Researcher: The target is a bacterial HTH luxR-type domain-containing protein: MSQRMLMTIDDLDKTLIDFVIQEKTNTEMAEKTGYSVGYVKRRLAYLFRLFGVKSKVGLVREIYKFNSY

The starting antibody Fv is: VH: QVQLQESGPGLVKPSETLSLTCTVSGYSISAAIFWGWIRQPPGKGLEWIGSINKTGVTEYNPSLKTRVTISVDTSKNQFSLKLSSVTAADTAVYYCARFLLRYLIKKGDITLGADIWGQGTMVTVSS VL: QSALTQPPSASGSPGQSVTISCTGTSSNIGRTNSVSWYQQHPGKAPKLMIYEVSKRPSGVPDRFSGSKSGNTASLTVSGLQAEDEADYYCSSLTDKLTIVFGGGTKLTVL

Here is the predicted structure of the unmutated complex.
Amino acid sequence: MSQRMLMTIDDLDKTLIDFVIQEKTNTEMAEKTGYSVGYVKRRLAYLFRLFGVKSKVGLVREIYKFNSY
Amino acid sequence: QVQLQESGPGLVKPSETLSLTCTVSGYSISAAIFWGWIRQPPGKGLEWIGSINKTGVTEYNPSLKTRVTISVDTSKNQFSLKLSSVTAADTAVYYCARFLLRYLIKKGDITLGADIWGQGTMVTVSS
Amino acid sequence: QSALTQPPSASGSPGQSVTISCTGTSSNIGRTNSVSWYQQHPGKAPKLMIYEVSKRPSGVPDRFSGSKSGNTASLTVSGLQAEDEADYYCSSLTDKLTIVFGGGTKLTVL
Repeated sequence: MSQRMLMTIDDLDKTLIDFVIQEKTNTEMAEKTGYSVGYVKRRLAYLFRLFGVKSKVGLVREIYKFNSY
Repeated sequence: QVQLQESGPGLVKPSETLSLTCTVSGYSISAAIFWGWIRQPPGKGLEWIGSINKTGVTEYNPSLKTRVTISVDTSKNQFSLKLSSVTAADTAVYYCARFLLRYLIKKGDITLGADIWGQGTMVTVSS
Repeated sequence: QSALTQPPSASGSPGQSVTISCTGTSSNIGRTNSVSWYQQHPGKAPKLMIYEVSKRPSGVPDRFSGSKSGNTASLTVSGLQAEDEADYYCSSLTDKLTIVFGGGTKLTVL
């Protein structure tokens, strides 16, 4: 069996990026999306791996790094 | 100056595994970057093979997916391609490339484009 | 078969403009903002000319421009020069995080 990652970036992931930029807490994100805090944390962890970062601060840094390009 | 250089055998026998390494100089693999492999059969167009970042997130061309493994060694600033069970159809120039991952804040979407390429290495599959 | 359709050739005289089309689907052109164009001279690696549909990397002259309408992306090369004679490939990121290329267009400067 392949050990490749088969995940895509979906509308929830894009919404979570927006909430991270707005400095929402994980609890606030869960409330606004209707998902559990645990699920929100797992999707954020995926986004961190995708952008090669370790934190919400790192994620915002990488997103803004190239938007002034 | 960021440079990418492909290395590996130029001749591979059918049914064996094609193995290439890309060495990155002047830039660290640890950035928010996907490192990719693209090939071009003689006289034909470009075909993306797959890509990987430093955390092991990979994507592969669905048509090659069962035969492809891409790996990264951050300590050596290298990434590699293995393509198993090769045939004559796998004869091509193989390029490694740097893909920059960007998030477009206004559009709420990502982009991925290859801004730096290696010079390419010819791999011939022949008995 | 290429996932993105380009004309196999295009031509123009020095000083003129040429537009190269790249047609796909909603999933690989219409709804994506990740459309790129590459220039390739014989025997050389491709060079990124356009990313994000219409943006130019540093060092690419502004006579190279990109656009998109519906499921068709376009590269326009204005003020054609002899060194613009090359193969041109479009590329996009699909909604499955895969990269696809067009079949390529050979641009001849007459």

Modeller: All structures and effects here are computed predictions, with no experimental confirmation.

Researcher: Numbering each chain sequentially, what does H:I110V do in CDR-H3?

Modeller: It is expected to hurt. H:I110 rests against target I9, and with valine the complex cannot be placed reliably. The shorter side chain may not reach far enough.

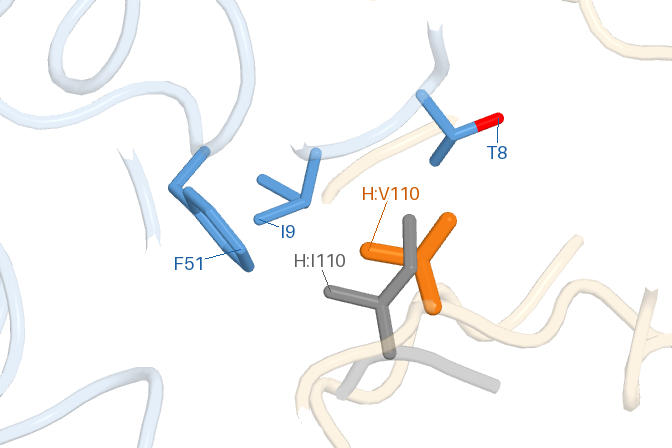
H:I110V beside target T8, I9 and F51, with the old side chain gray, the new one orange and target residues blue. Only one of the repeated predictions is pictured each time, with dashes for its possible hydrogen bonds; a bond that most other predictions lack is treated as absent in the text.

Researcher: What about H:L101F with H:R102L, in the same loop?

Modeller: The pair is predicted to be deleterious. H:L101 normally meets target L50 and F51, while H:R102 lies against target F66. This candidate has no dependable pose, and either substitution could be responsible.

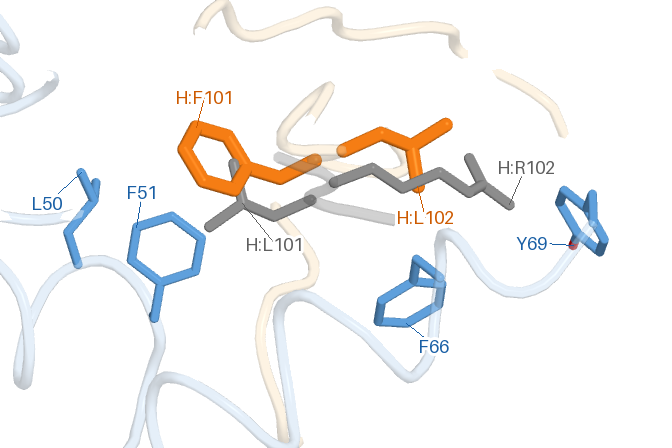
H:L101F and H:R102L with target L50, F51, F66 and Y69.

Researcher: And H:L101G with the framework substitution L:Y51G?

Modeller: That is computed to be strongly unfavorable, leaving the binding mode uncertain. Glycine removes the side chain covering target L50 and F51. L:Y51 has no consistent target contact, but losing it could disturb the antibody itself.

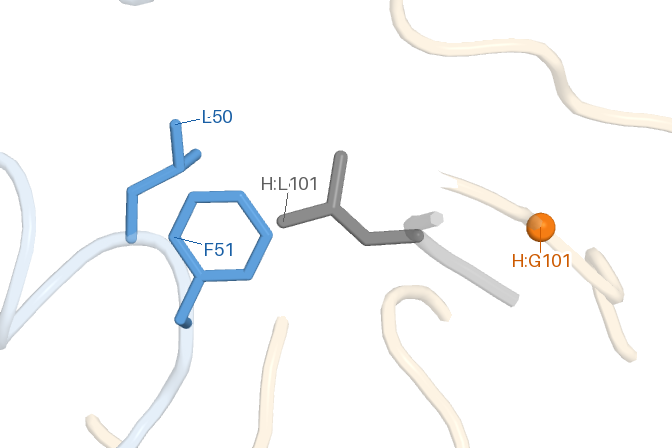
H:L101G with target L50 and F51.

Researcher: What happens with H:Y103S in CDR-H3?

Modeller: It is expected to hurt badly. The tyrosine nestles against target I17, F51 and I63, and its backbone hydrogen-bonds to target N67. Serine yields no convincing pose, probably because it leaves that hydrophobic patch unfilled.

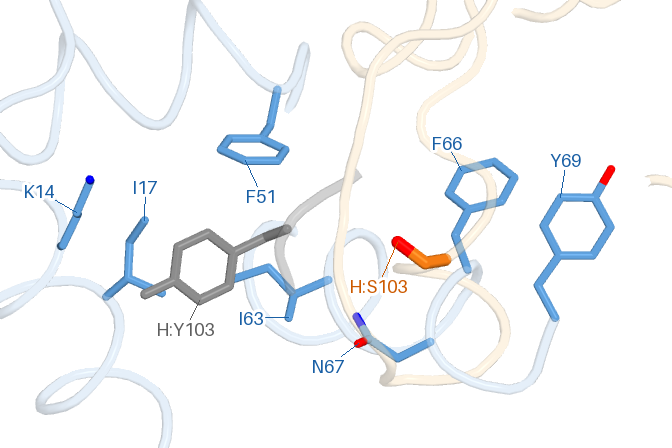
H:Y103S laid onto the earlier pose, with target I17, F51, I63 and N67.

Researcher: How about H:Y103F with L:K96H in CDR-L3?

Modeller: Together they are predicted to be beneficial and enter the parent sequence. Phenylalanine keeps the ring's contacts and adds target K14. L:H96 grazes target M7 as well as T8. Elsewhere, H:S30 gains a hydrogen bond to target E62, and L:L97 reaches target M7. Neither substitution can be credited alone.

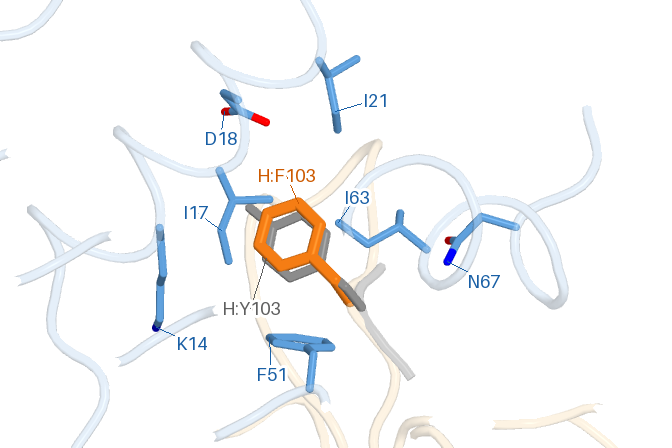
H:Y103F with target K14, I17, F51, I63 and N67.

Researcher: What does H:G108R do in CDR-H3?

Modeller: It is expected to help, and is carried forward. Glycine only brushes target K14, whereas arginine hydrogen-bonds to target T15 and lies against D18. A long, positive side chain plausibly suits this polar helix face with its acidic residues.

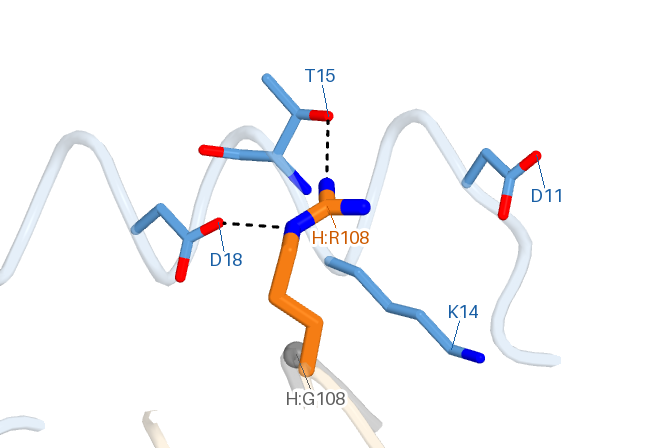
H:G108R with target D11, K14, T15 and D18.

Researcher: And H:R102S?

Modeller: This is computed to be unfavorable. Arginine lies against target F66, while serine only skims F51 and F66. A new backbone hydrogen bond from H:T55 to target R49 apparently cannot make up for the lost packing.

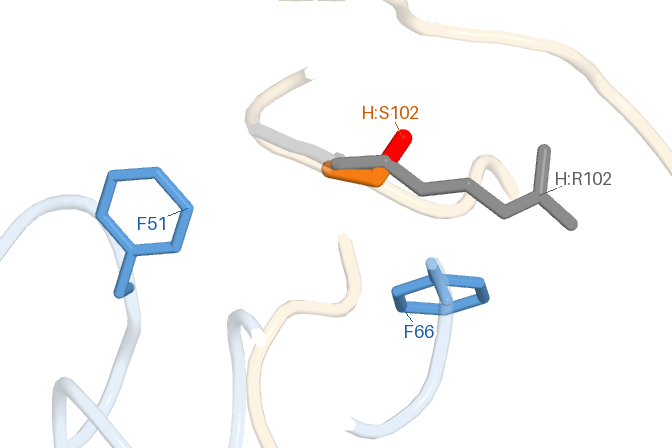
H:R102S with target F51 and F66.

Researcher: Suppose we combine H:K54E in CDR-H2 with H:R108Y?

Modeller: That is predicted to be highly deleterious, with no trustworthy pose. H:K54 had touched target G52 and hydrogen-bonded to its backbone, and H:R108 had engaged target T15 and D18. Both positive charges disappear, and their effects cannot be separated.

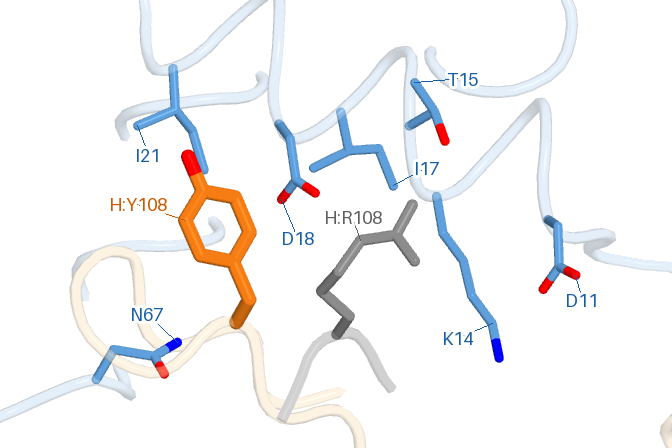
H:R108Y laid onto the earlier pose, with target D11, K14, T15 and D18.

Researcher: What about H:F103I with its neighbour H:L104M?

Modeller: They are expected to hurt substantially, and the placement becomes unreliable. Branched isoleucine may fit poorly where the flat ring met target K14, I17, F51 and I63. H:L104 only grazed target N67, though its replacement may contribute.

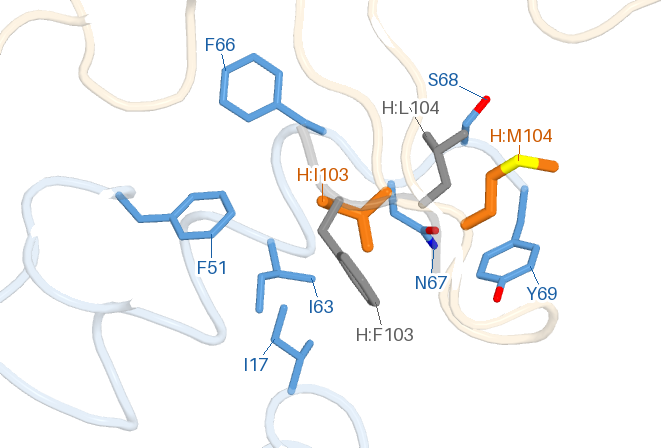
H:F103I and H:L104M with target I17, F51, I63 and N67.

Researcher: And H:F103H alone?

Modeller: It is computed to be strongly unfavorable. Histidine retains target I17, F51 and I63 and the backbone bond to N67, losing only K14. The contacts hardly explain so large a drop, but a smaller, more polar ring may suit this greasy patch poorly.

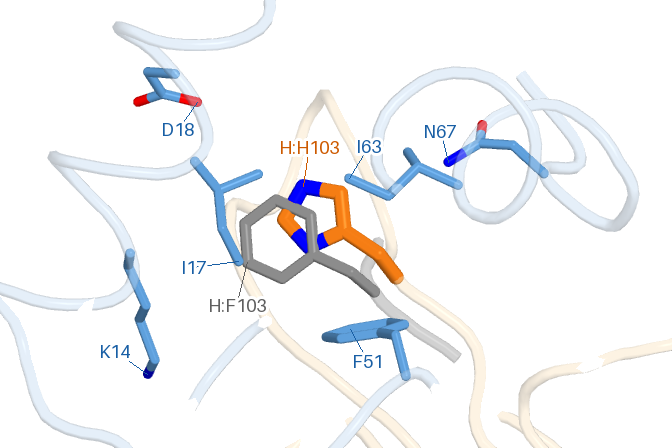
H:F103H with target K14, I17, F51, I63 and N67.

Researcher: How does H:K54A fare?

Modeller: It is predicted to be very deleterious. Alanine loses both the packing and the hydrogen bond at target G52. CDR-H1 changes too: H:A31 now touches target G52, but the loop loses its contact with target F66 and backbone bonds to K65 and E62. The lysine may help seat both loops.

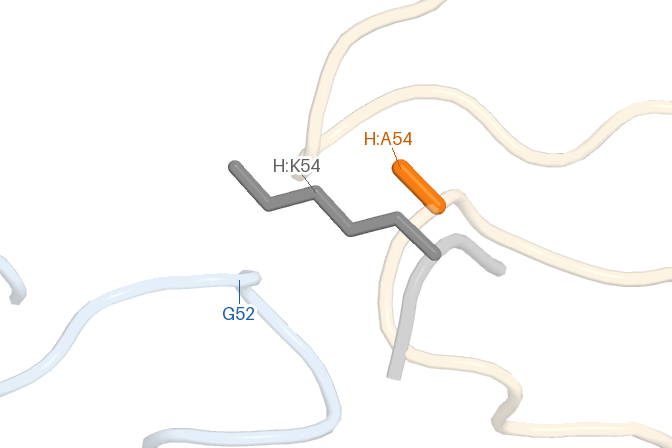
H:K54A with target G52.

Researcher: What about H:K54R with H:I110L?

Modeller: This candidate is predicted to be neutral, so the parent sequence stands. Arginine preserves the bond to target G52 but approaches the like-charged target R61. Leucine keeps target I9 and adds F51. Contacts appear at target Y69 and K14 while others go at F66 and N67, so gains and losses may cancel.

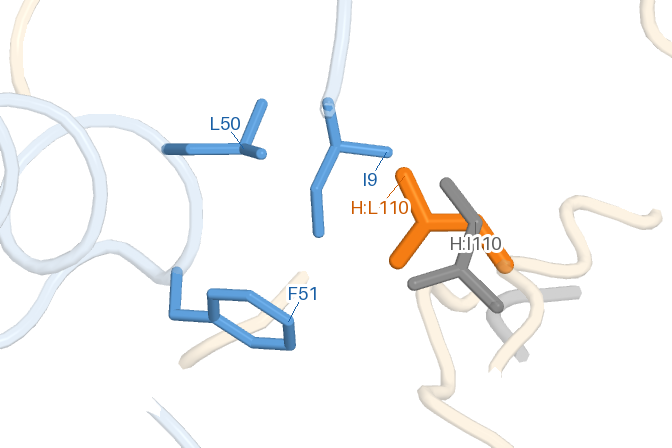
H:I110L with target I9, L50 and F51.

Researcher: And H:A32R in CDR-H1 with H:L104Q?

Modeller: The combination is expected to hurt greatly. Arginine keeps target F51, adds a salt bridge to E62, and hydrogen-bonds to N67 and the E62 backbone. However, H:Q104 loses its light touch on target N67, H:I105 leaves that residue too, and H:S30 and H:R102 come off target F66. The new polar bonds may come at the cost of surrounding packing.

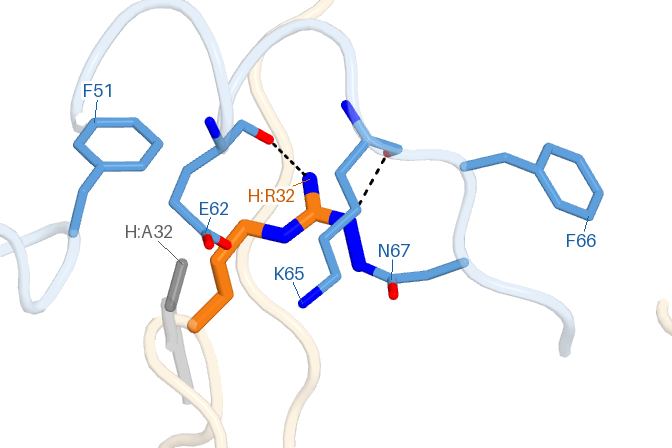
H:A32R with target F51, E62, F66 and N67.

Researcher: What of H:I29N with H:A32V, both in CDR-H1?

Modeller: They are computed to be unfavorable. Valine touches target E62 as well as F51, but H:N29 loses the backbone bond to target K65. H:A31 also loses its bond to target E62 and replaces H:S30 against target F66, suggesting that the loop has shifted.

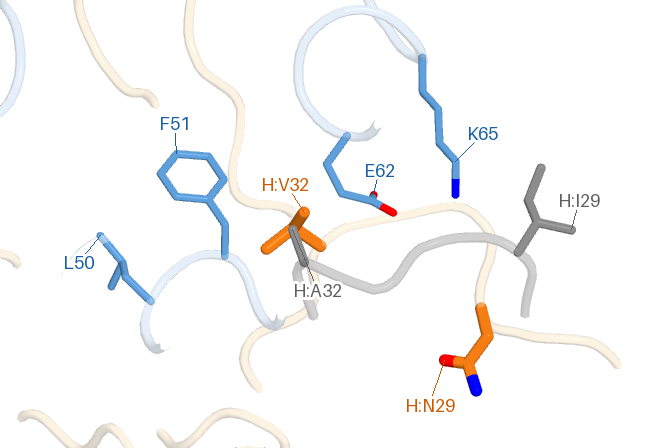
H:A32V and H:I29N with target L50, F51, E62 and K65.

Researcher: How about H:A31H in CDR-H1 with H:L100N in CDR-H3?

Modeller: The predicted effect is neutral, and neither is kept. Histidine holds the backbone bond to target E62 and adds packing against G52 and E62, while asparagine gives up leucine's contact with target F66. One may offset the other.

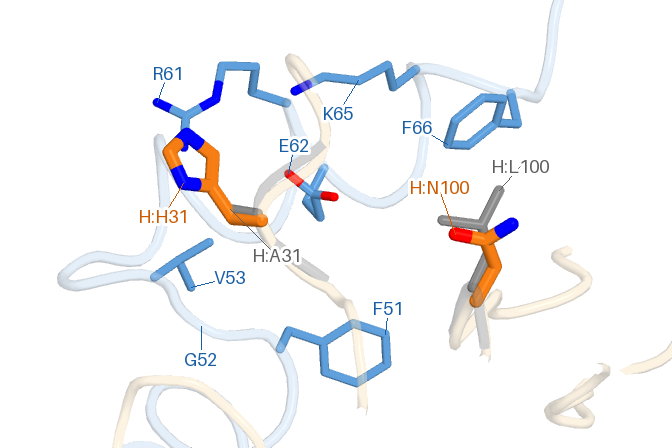
H:A31H and H:L100N with target G52, E62 and F66.

Researcher: And H:F103Y with H:A114P, both in CDR-H3?

Modeller: They are expected to help, and both join the parent sequence. Tyrosine keeps phenylalanine's contacts and adds a hydrogen bond to target D18, while H:R108 gains a salt bridge and hydrogen bond to target D11. Neither alanine nor proline at H:114 steadily touches the target. Proline might stiffen the loop, so the gain cannot be assigned to tyrosine alone.

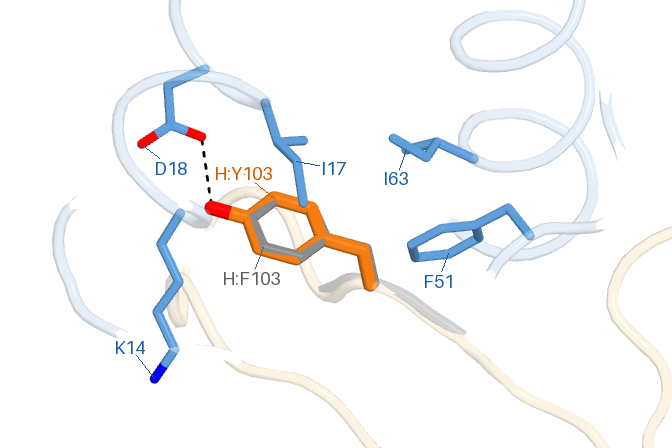
H:F103Y with target K14, I17, D18, F51 and I63.

Researcher: Which design comes out best overall?

Modeller: That last candidate, which is predicted to be far better than the start and has a confidently modelled interface. It carries H:G108R, H:A114P and L:K96H, with tyrosine restored at H:103.

Its sequence is: VH: QVQLQESGPGLVKPSETLSLTCTVSGYSISAAIFWGWIRQPPGKGLEWIGSINKTGVTEYNPSLKTRVTISVDTSKNQFSLKLSSVTAADTAVYYCARFLLRYLIKKRDITLGPDIWGQGTMVTVSS VL: QSALTQPPSASGSPGQSVTISCTGTSSNIGRTNSVSWYQQHPGKAPKLMIYEVSKRPSGVPDRFSGSKSGNTASLTVSGLQAEDEADYYCSSLTDHLTIVFGGGTKLTVL

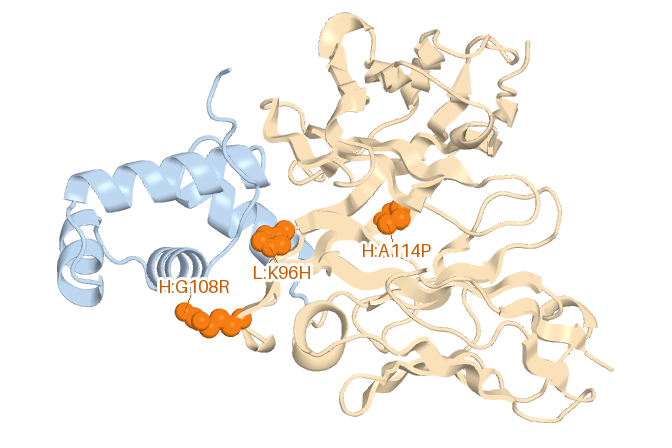
The final complex, with the target pale blue, the binder pale orange and side chains that differ from the start as orange spheres.

Researcher: So what does this target want from a binder?

Modeller: The predictions favor hydrophobic packing bordered by hydrogen bonds and positive side chains. H:103 does best with tyrosine or phenylalanine against target I17, F51 and I63. Around it, the favored design has H:L101 on target L50 and F51, H:I110 on target I9, and H:L100 and H:R102 on target F66.

At the edges, they favor arginine at H:108, facing target D11, T15 and D18, and a long hydrogen-bond donor at H:54 for the target G52 backbone, meaning lysine or possibly arginine. They disfavor shrinking H:54, H:102, H:103 or H:110, and putting histidine at H:103. With less certainty, since those substitutions came in pairs, they also argue against enlarging H:A32 or disturbing the CDR-H1 backbone bonds to target E62 and K65.